# Reading a nanobody interface, mutation by mutation

The target is a FIMAH domain-containing protein from Acrocarpospora corrugata: MQTVQTVKFSLWTSTDEISALIDRFKAERKLTPAAAVKLQVRSARVMVSEDKGRERDKKKIVKKLERFVEAVNDPKIVSDAQIKATLLRDANALIVENGGTPEN

The starting binder is a nanobody of 116 residues: QVQLQESGGGLVQAGGSLRLSCAASGNTSSIFYTGWYRQAPGKEREFVAGIIDSYTDYADSVKGRFTISRDNAKNTVYLQMNSLKPEDTAVYYCAAITRGTYRLYWGQGTQVTVSS

Co-folded model of the target and the binder:
Amino acid sequence: MQTVQTVKFSLWTSTDEISALIDRFKAERKLTPAAAVKLQVRSARVMVSEDKGRERDKKKIVKKLERFVEAVNDPKIVSDAQIKATLLRDANALIVENGGTPEN
Amino acid sequence: QVQLQESGGGLVQAGGSLRLSCAASGNTSSIFYTGWYRQAPGKEREFVAGIIDSYTDYADSVKGRFTISRDNAKNTVYLQMNSLKPEDTAVYYCAAITRGTYRLYWGQGTQVTVSS
Repeated sequence: MQTVQTVKFSLWTSTDEISALIDRFKAERKLTPAAAVKLQVRSARVMVSEDKGRERDKKKIVKKLERFVEAVNDPKIVSDAQIKATLLRDANALIVENGGTPEN
Repeated sequence: QVQLQESGGGLVQAGGSLRLSCAASGNTSSIFYTGWYRQAPGKEREFVAGIIDSYTDYADSVKGRFTISRDNAKNTVYLQMNSLKPEDTAVYYCAAITRGTYRLYWGQGTQVTVSS
């Protein structure tokens, strides 16, 4: 059972928080518009998967998050190490919340 | 709030074409993602195509046959479906996600039936 603080953190590290971070990094010119769009498309597919909320859907959510992580780890999309670490931390938190194993 | 209305479905012979429309109304300026999904009888709803700005993405099963596009003046997203196959038979739904609220909205669906 998650605490109230964990629920608040979950909501802040949900896919909408990741989408907000991508937009901020784009505005700060730390992501190109093309990179930001590629990440946002994958984030959107996580959001659609989350809409169902069942236990079996959690495995599908983890798979979509893993595809998001693959894009973050692509140096052609994210070349800045600090941006990569920030996005991976948030994506891995969501993976753990959905019963998955964090990725590098 | 956003409302989505699909249209353009119908019965078509294999090899034929259809163009689906997803007309959005309400707070349409906040929409950043629009996608097409489909559900065949007895199957789960699956991704078909998505668009953010001019960037498009497709399921492997439809690449080269389907094209998603947007007309911002009409607040409408299209799915041009060419070289249709019987396995494309499904109810097609559009979905939209709004920026800021990150709310997911669905249309009611439009039936596409591809006969052999």

The site lies on the target's helices. It includes an acidic patch at D16 and D23, a hydrophobic stretch through V37, V41, A44, M47 and V48, and basic residues such as K26, K38, R42 and R45. The nanobody meets it with its three variable loops (CDR1, CDR2 and CDR3) and part of its framework. Residues are numbered sequentially along each chain, without an antibody numbering scheme.

None of these binders has been made or tested, so every structure and outcome is a prediction. Each trial starts from the baseline, meaning the best design so far.

## 1. F32L

Problem: Would F32L be worth keeping for binding purposes?

Solution: Yes, predicted binding improves, and F32L enters the baseline. In CDR1, phenylalanine rests against target Q40, whereas leucine only grazes it. The ring may be an awkward fit beside this polar residue, though the reduced contact alone does not explain the gain.

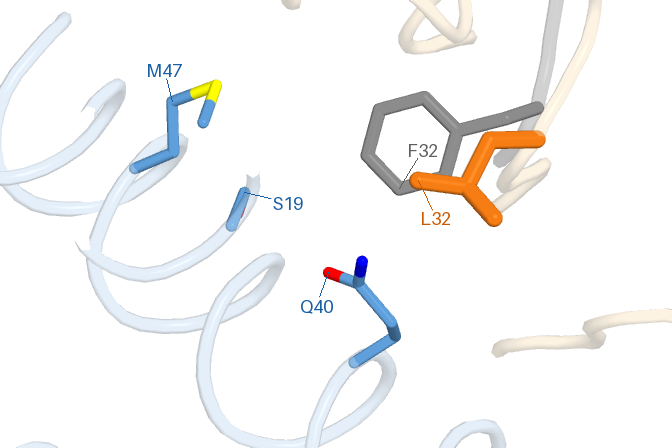
F32L near target S19, Q40 and M47, with the old side chain in gray, the new one in orange and target residues in blue. Each close-up shows one of several predicted models, with close polar atoms joined by dashes; the discussion ignores those that don't recur across predictions.

## 2. I52V

Problem: Is the I52V variant's predicted binding stronger or weaker?

Solution: Neither; it is about equal, and the baseline stands. Valine is one carbon shorter than isoleucine, yet from CDR2 it still reaches target V37, Q40 and V41. Binder D53 also picks up a contact with target V37. The extra carbon appears dispensable.

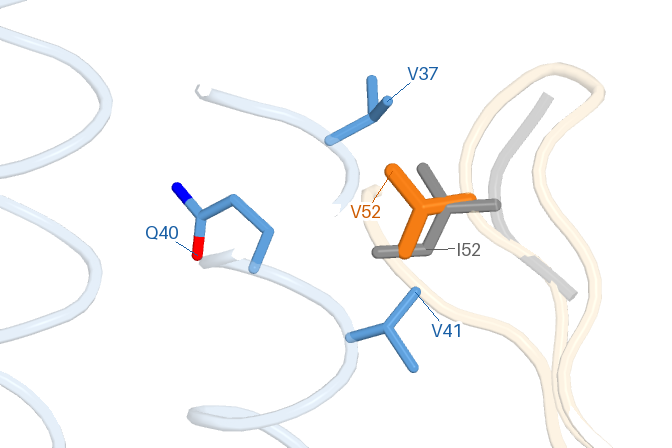
I52V beside target V37, Q40 and V41.

## 3. D57E

Problem: Does D57E improve recognition of the target?

Solution: No, predicted recognition is essentially unaffected, so D57 stays. This CDR2 aspartate forms a salt bridge with target R45. The longer glutamate bridges to both R42 and R45 and lies against V41 and R42, while binder Y102 gains contact with target M47. The cost of ordering a more flexible side chain may offset these additions.

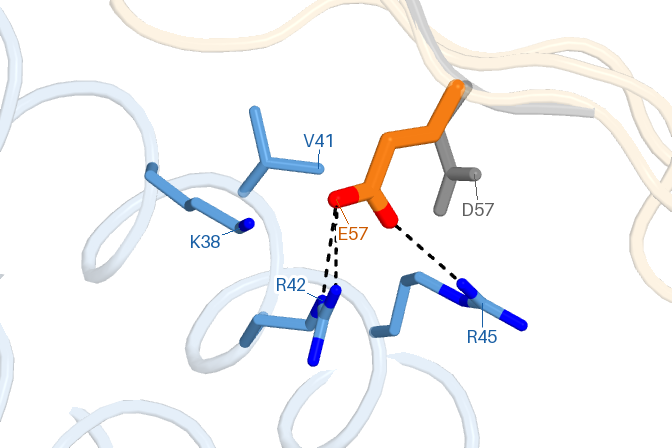
D57E with target K38, V41, R42 and R45.

## 4. Y55F

Problem: If Y55F were adopted, would it be worth keeping?

Solution: Not especially; computed binding barely changes, and the baseline keeps tyrosine. Either ring at this CDR2 position sits against target V37, K38 and V41, which suggests that the hydroxyl adds little.

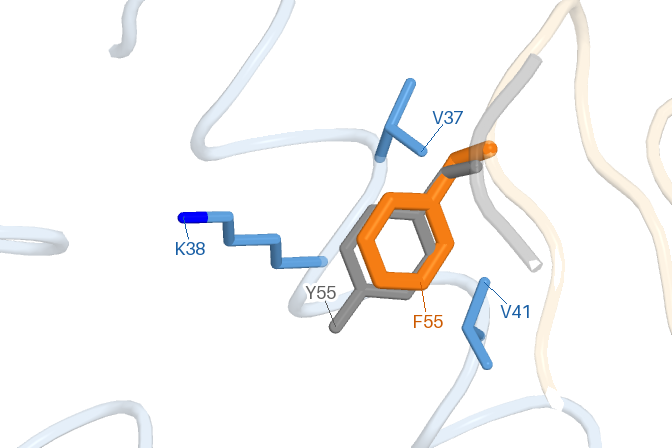
Y55F alongside target V37, K38 and V41.

## 5. L104Y

Problem: Which word fits the L104Y variant's binding, stronger or weaker?

Solution: Weaker, by prediction, so leucine stays. In CDR3, L104 touches target V48 and D51. Tyrosine meets A44, M47 and V48 instead, and the binder shifts. Binder Y55 loses target V41, and binder W106 loses its hydrogen bond to target D51. The larger ring seems to find room at the expense of contacts elsewhere.

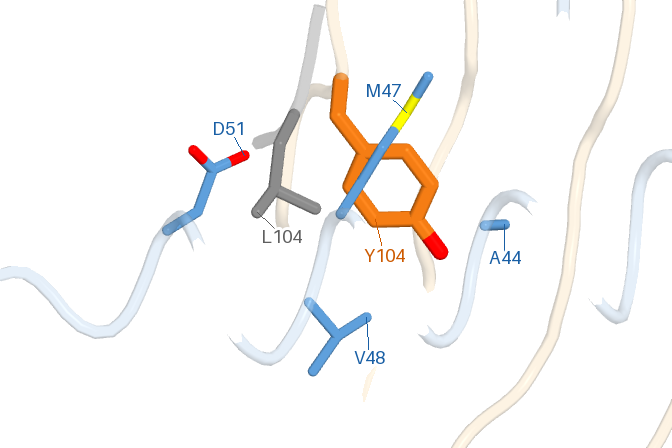
L104Y among target A44, M47, V48 and D51.

## 6. Y33D/L104F

Problem: Does Y33D/L104F confer better recognition of the target?

Solution: No, predicted recognition is far worse, and both mutations are dropped. In the baseline, binder Y33 in CDR1 covers target A44, and binder L104 meets target V48 and D51. The variant has no reliable pose from which to read new contacts. A charge beside nonpolar A44 and extra bulk at binder position 104 could each hurt, but this trial cannot separate them.

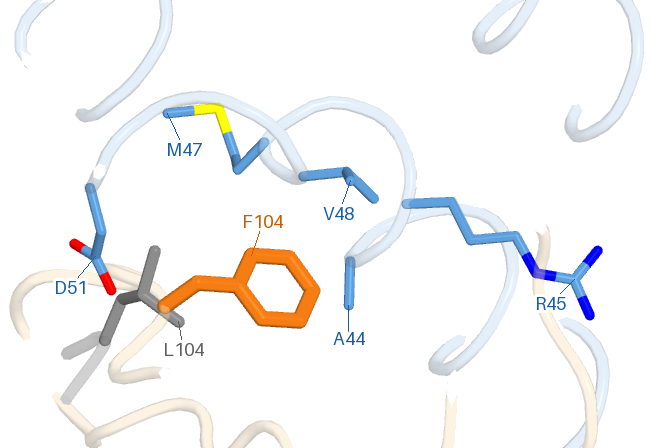
The L104F mutation with target A44, R45, M47, V48 and D51.

## 7. Y102R

Problem: Would Y102R earn its place in the binder?

Solution: No, modelled binding declines, and the baseline is unchanged. This CDR3 tyrosine lies across target D16, S19 and A20 and hydrogen-bonds to D23. Arginine keeps D16 and S19, hydrogen-bonds to S19 and forms a salt bridge with D23, but gives up A20. Even on an acidic patch, a flat ring may be worth more than a complementary charge.

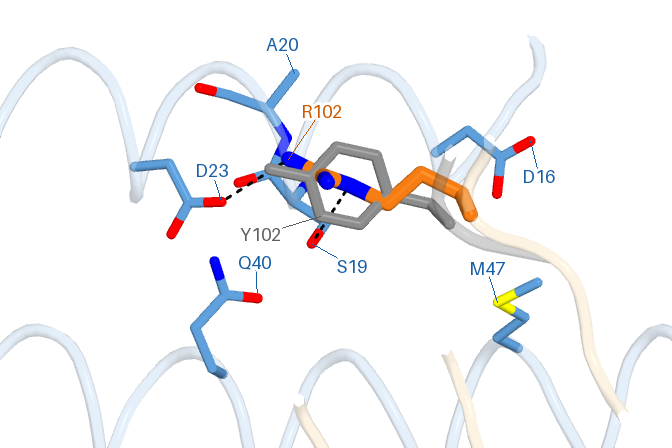
Y102R near target D16, S19, A20 and D23.

## 8. Y33H

Problem: Does Y33H make binding stronger or weaker?

Solution: Weaker in the prediction, so Y33 remains. Histidine preserves the contact with target A44, although binder Y55 loses touch with target K38. The smaller, more polar ring may cover this hydrophobic part of the helix less well.

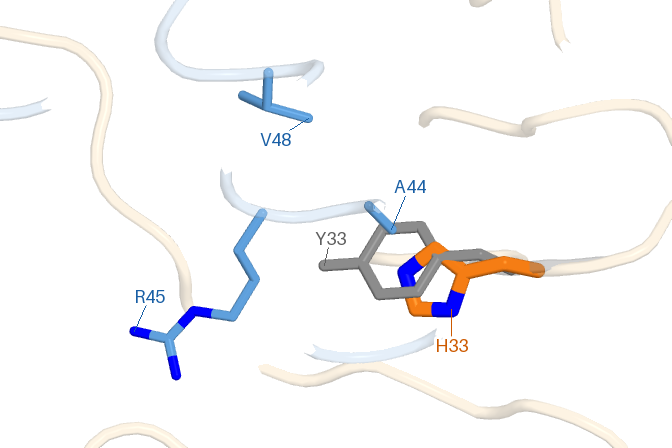
Y33H beside target A44, R45 and V48.

## 9. L104W

Problem: Is the target recognized better with L104W?

Solution: No, computed recognition worsens, and leucine is retained. Tryptophan trades target V48 and D51 for A44 and M47, and the pose moves. Binder L32 and F47 gain target D23 and V41 respectively, and binder D53 forms a salt bridge with target K26. However, binder I52 and Y55 both lose target V41, and Y55 also loses target K38. As with tyrosine, the likely trouble is bulk.

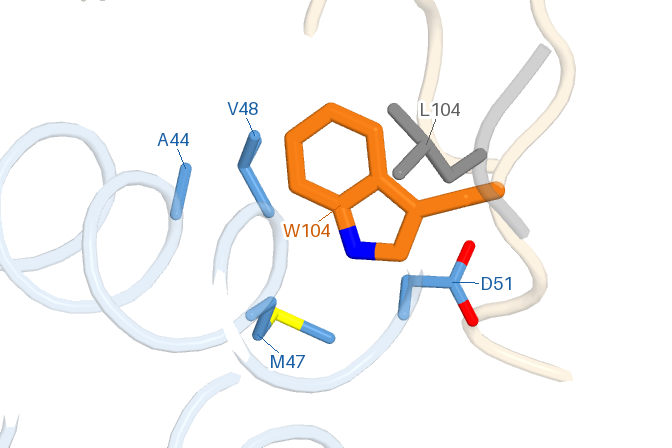
L104W with target A44, M47, V48 and D51.

## 10. I52Q

Problem: Is I52Q worth adopting for the sake of binding?

Solution: Yes, binding is predicted to improve, and I52Q joins the baseline. Isoleucine contacts target V37, Q40 and V41, while the polar glutamine keeps only V37 as the binder repositions. Binder Y33 and F47 now meet target V41, and binder L32 reaches target D23. In exchange, binder Y55 leaves target K38 and V41, and binder D57 loses its salt bridge to target R45. The benefit may come from the whole rearrangement more than from glutamine's own contact.

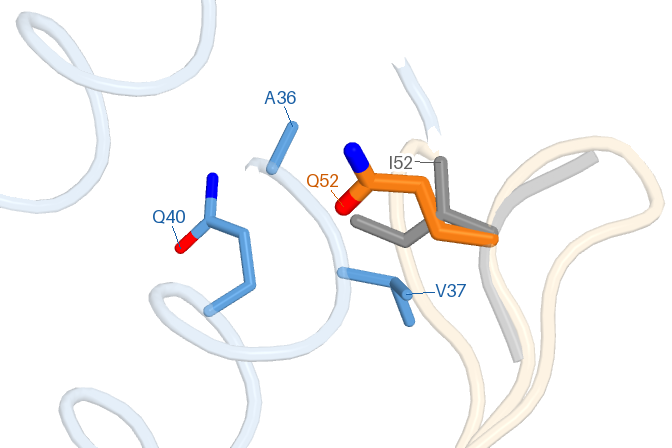
I52Q near target A36, V37 and Q40, with the old binder laid onto the new pose.

## 11. L32R

Problem: Stronger or weaker: which describes binding with L32R?

Solution: Much weaker, as modelled, so L32 stays. Leucine rests on target D23, but arginine hydrogen-bonds to S19 and Q40 instead of pairing with that acid, and the pose shifts. CDR2 gains contacts with target V37, K38 and V41 while losing P33 and the salt bridge to K26. Binder F47 also loses target V41. A long, charged side chain here appears to unsettle the arrangement that leucine allows.

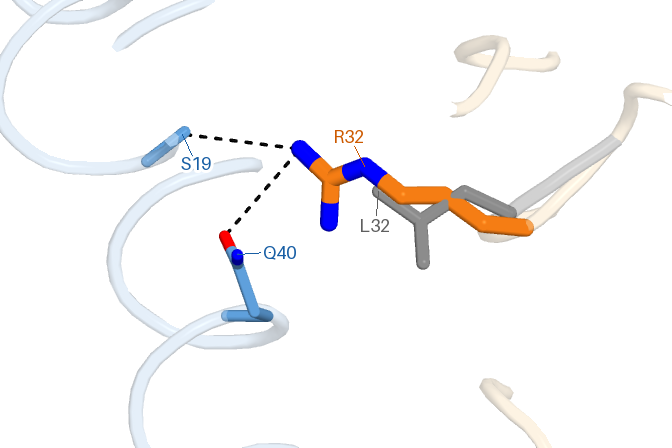
L32R near target S19 and Q40, with the old binder laid onto the new pose.

## 12. R99Y

Problem: Does R99Y help the binder recognize its target?

Solution: No, predicted recognition worsens sharply, and R99 is kept. This CDR3 arginine forms a salt bridge with target D23, despite lying near the like charge of K26. Tyrosine hardly reaches D23, and a new contact between binder R103 and target D16 does not compensate. The lost charge pair is the most likely cause.

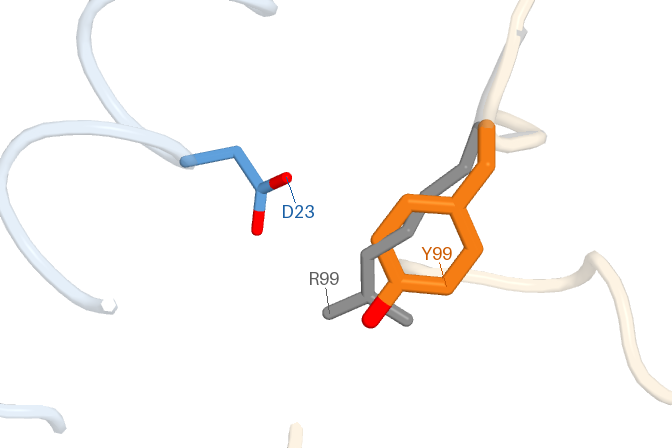
R99Y beside target D23.

## 13. S54G/T101V

Problem: If S54G/T101V were adopted, would the pair be worth keeping?

Solution: Yes, computed binding improves, and both mutations pass into the baseline. Position 54 in CDR2 has no consistent target contact as serine or glycine, and position 101 in CDR3 only brushes target D16 as threonine or valine. Glycine frees the backbone and valine removes a hydroxyl, but the contacts do not explain the gain, and neither mutation can be credited alone.

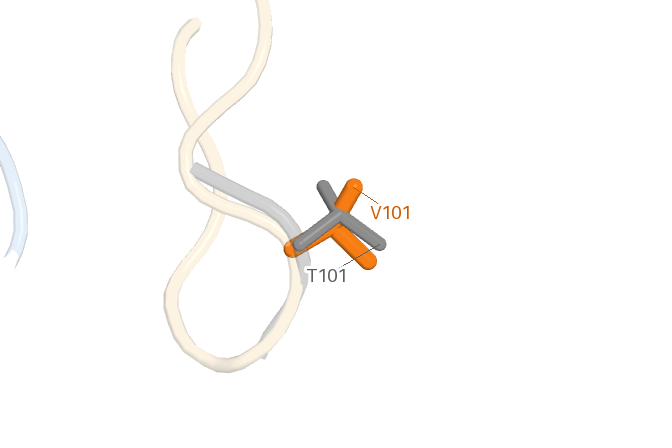
The T101V mutation, with no target residue close enough to be drawn.

## 14. Y55F

Problem: On the current baseline, is binding stronger or weaker with Y55F?

Solution: Neither; the predictions are about equal, so tyrosine stays. Binder Y55 now lies against target P33, A34 and V37, and phenylalanine does the same. These nonpolar side chains suit a ring and offer no hydrogen-bond partner for its hydroxyl.

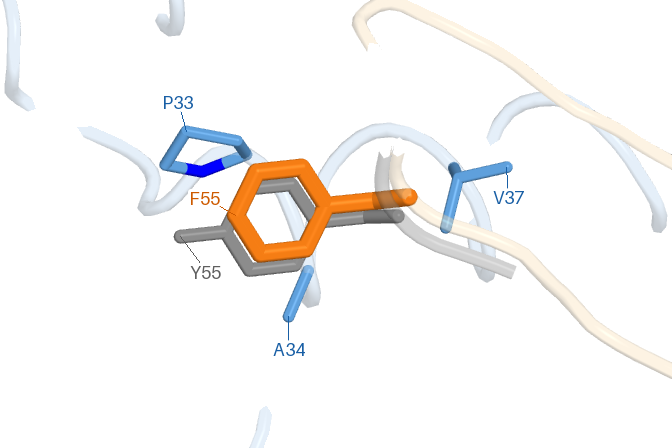
Y55F alongside target P33, A34 and V37.

## 15. T98L

Problem: Does T98L confer improved recognition?

Solution: Yes, modelled recognition improves, and T98L is carried forward. Neither threonine nor leucine at this CDR3 position holds a lasting contact with the target. Elsewhere, binder E44 in the framework settles against target V48 and S49 and hydrogen-bonds to the S49 backbone. The effect is probably indirect, perhaps through the way the loop seats the nanobody.

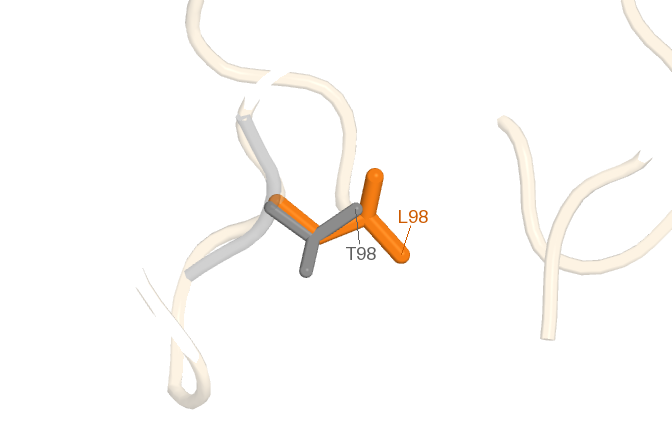
T98L, with no target residue near enough to be shown.

## 16. Q52H

Problem: Would Q52H be a mutation to keep?

Solution: No, predicted binding falls steeply, and the baseline holds. Glutamine touches only target V37, while histidine also reaches K26 and A36. Binder L32 gains target Q40. Binder E44 gains a salt bridge to target K52 and contact with K60, but loses V48 and its hydrogen bonds to S49. The rigid ring may be a poor fit whose effects spread across the interface.

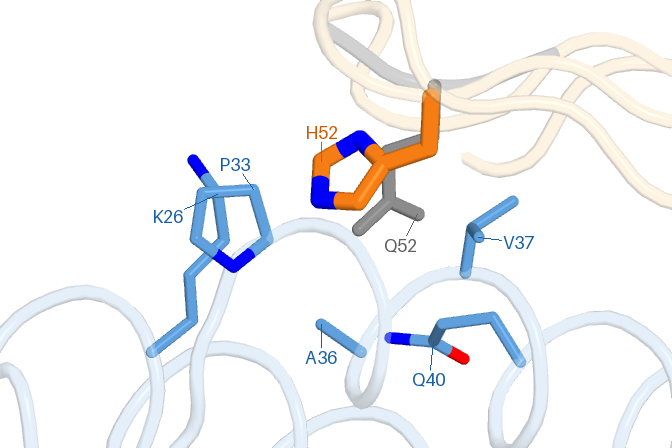
Q52H among target K26, P33, A36, V37 and Q40.

## 17. Y102F

Problem: Should we expect stronger or weaker binding from Y102F?

Solution: Neither; expected binding is about the same, and Y102 remains. Phenylalanine keeps the contacts with target D16, S19, A20 and D23, losing only the hydrogen bond to D23. Together with Y102R, this suggests that the ring matters more than its polar tip.

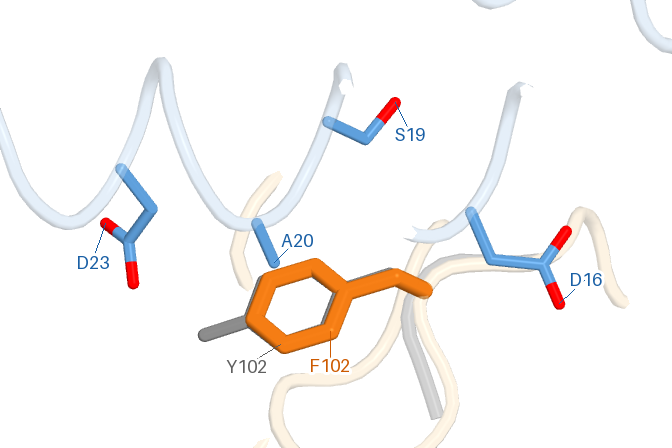
Y102F with target D16, S19, A20 and D23.

## 18. Y55R

Problem: Does recognition of the target improve with Y55R?

Solution: No, it is predicted to be far worse, so the mutation is discarded. Tyrosine covers target P33, A34 and V37, whereas the arginine variant cannot be placed with confidence. Since phenylalanine is tolerated, the probable fault is replacing a ring with a charge on a nonpolar patch, near the positive target K38.

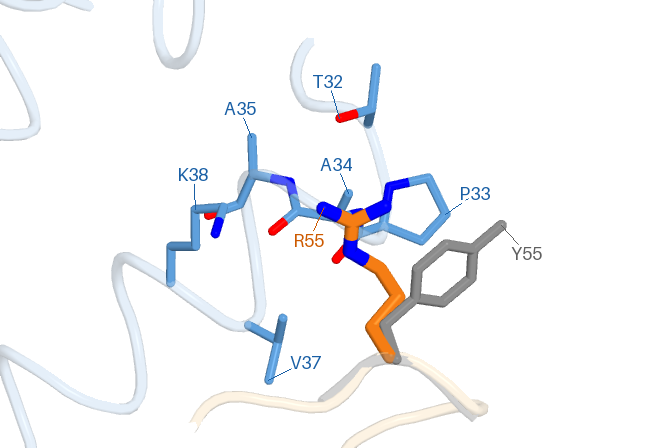
Y55R near target P33, A34, V37 and K38, with the variant laid onto the earlier design's pose.

## What this target wants from a binder

The best design carries F32L/I52Q/S54G/T98L/T101V. Its predicted binding is far better than the starting nanobody's, and its interface is modelled with confidence.

Its sequence is: QVQLQESGGGLVQAGGSLRLSCAASGNTSSILYTGWYRQAPGKEREFVAGIQDGYTDYADSVKGRFTISRDNAKNTVYLQMNSLKPEDTAVYYCAAILRGVYRLYWGQGTQVTVSS

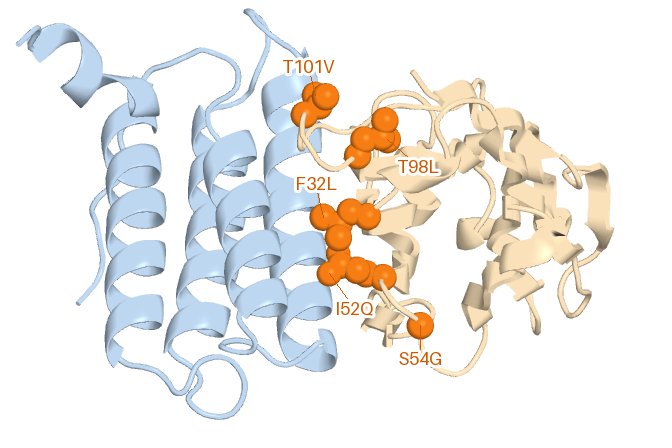
The final complex, with the target in pale blue, the binder in pale orange and side chains that differ from the start as orange spheres.

At the target's acidic patch, the predictions favor arginine at binder position 99 to pair with target D23, an aromatic ring at 102, and leucine over phenylalanine or arginine at 32.

Along the hydrophobic stretch, they favor tyrosine or phenylalanine at binder position 55, tyrosine at 33 and leucine at 104. Glutamine does best of the residues tried at 52, despite its sparse contacts. Binder Y37, F47, I97 and W106 complete the cover over target V41, M47 and V48, though no trial varies them.

Charge pairs surround this core in the final model. Binder D53 meets target K26, binder D57 meets target R42, binder E44 meets target K60 and K64, and binder R103 meets target E50 and D51. Only position 57 is varied, and glutamate does about as well there on an earlier baseline.

The predictions argue against large rings at binder position 104, histidine at 33 or 52, tyrosine at 99, and arginine in place of the rings at 55 or 102. They also caution against judging a mutation by the contacts it adds, since both T98L and the S54G/T101V pair improve computed binding from positions with little or no contact with the target.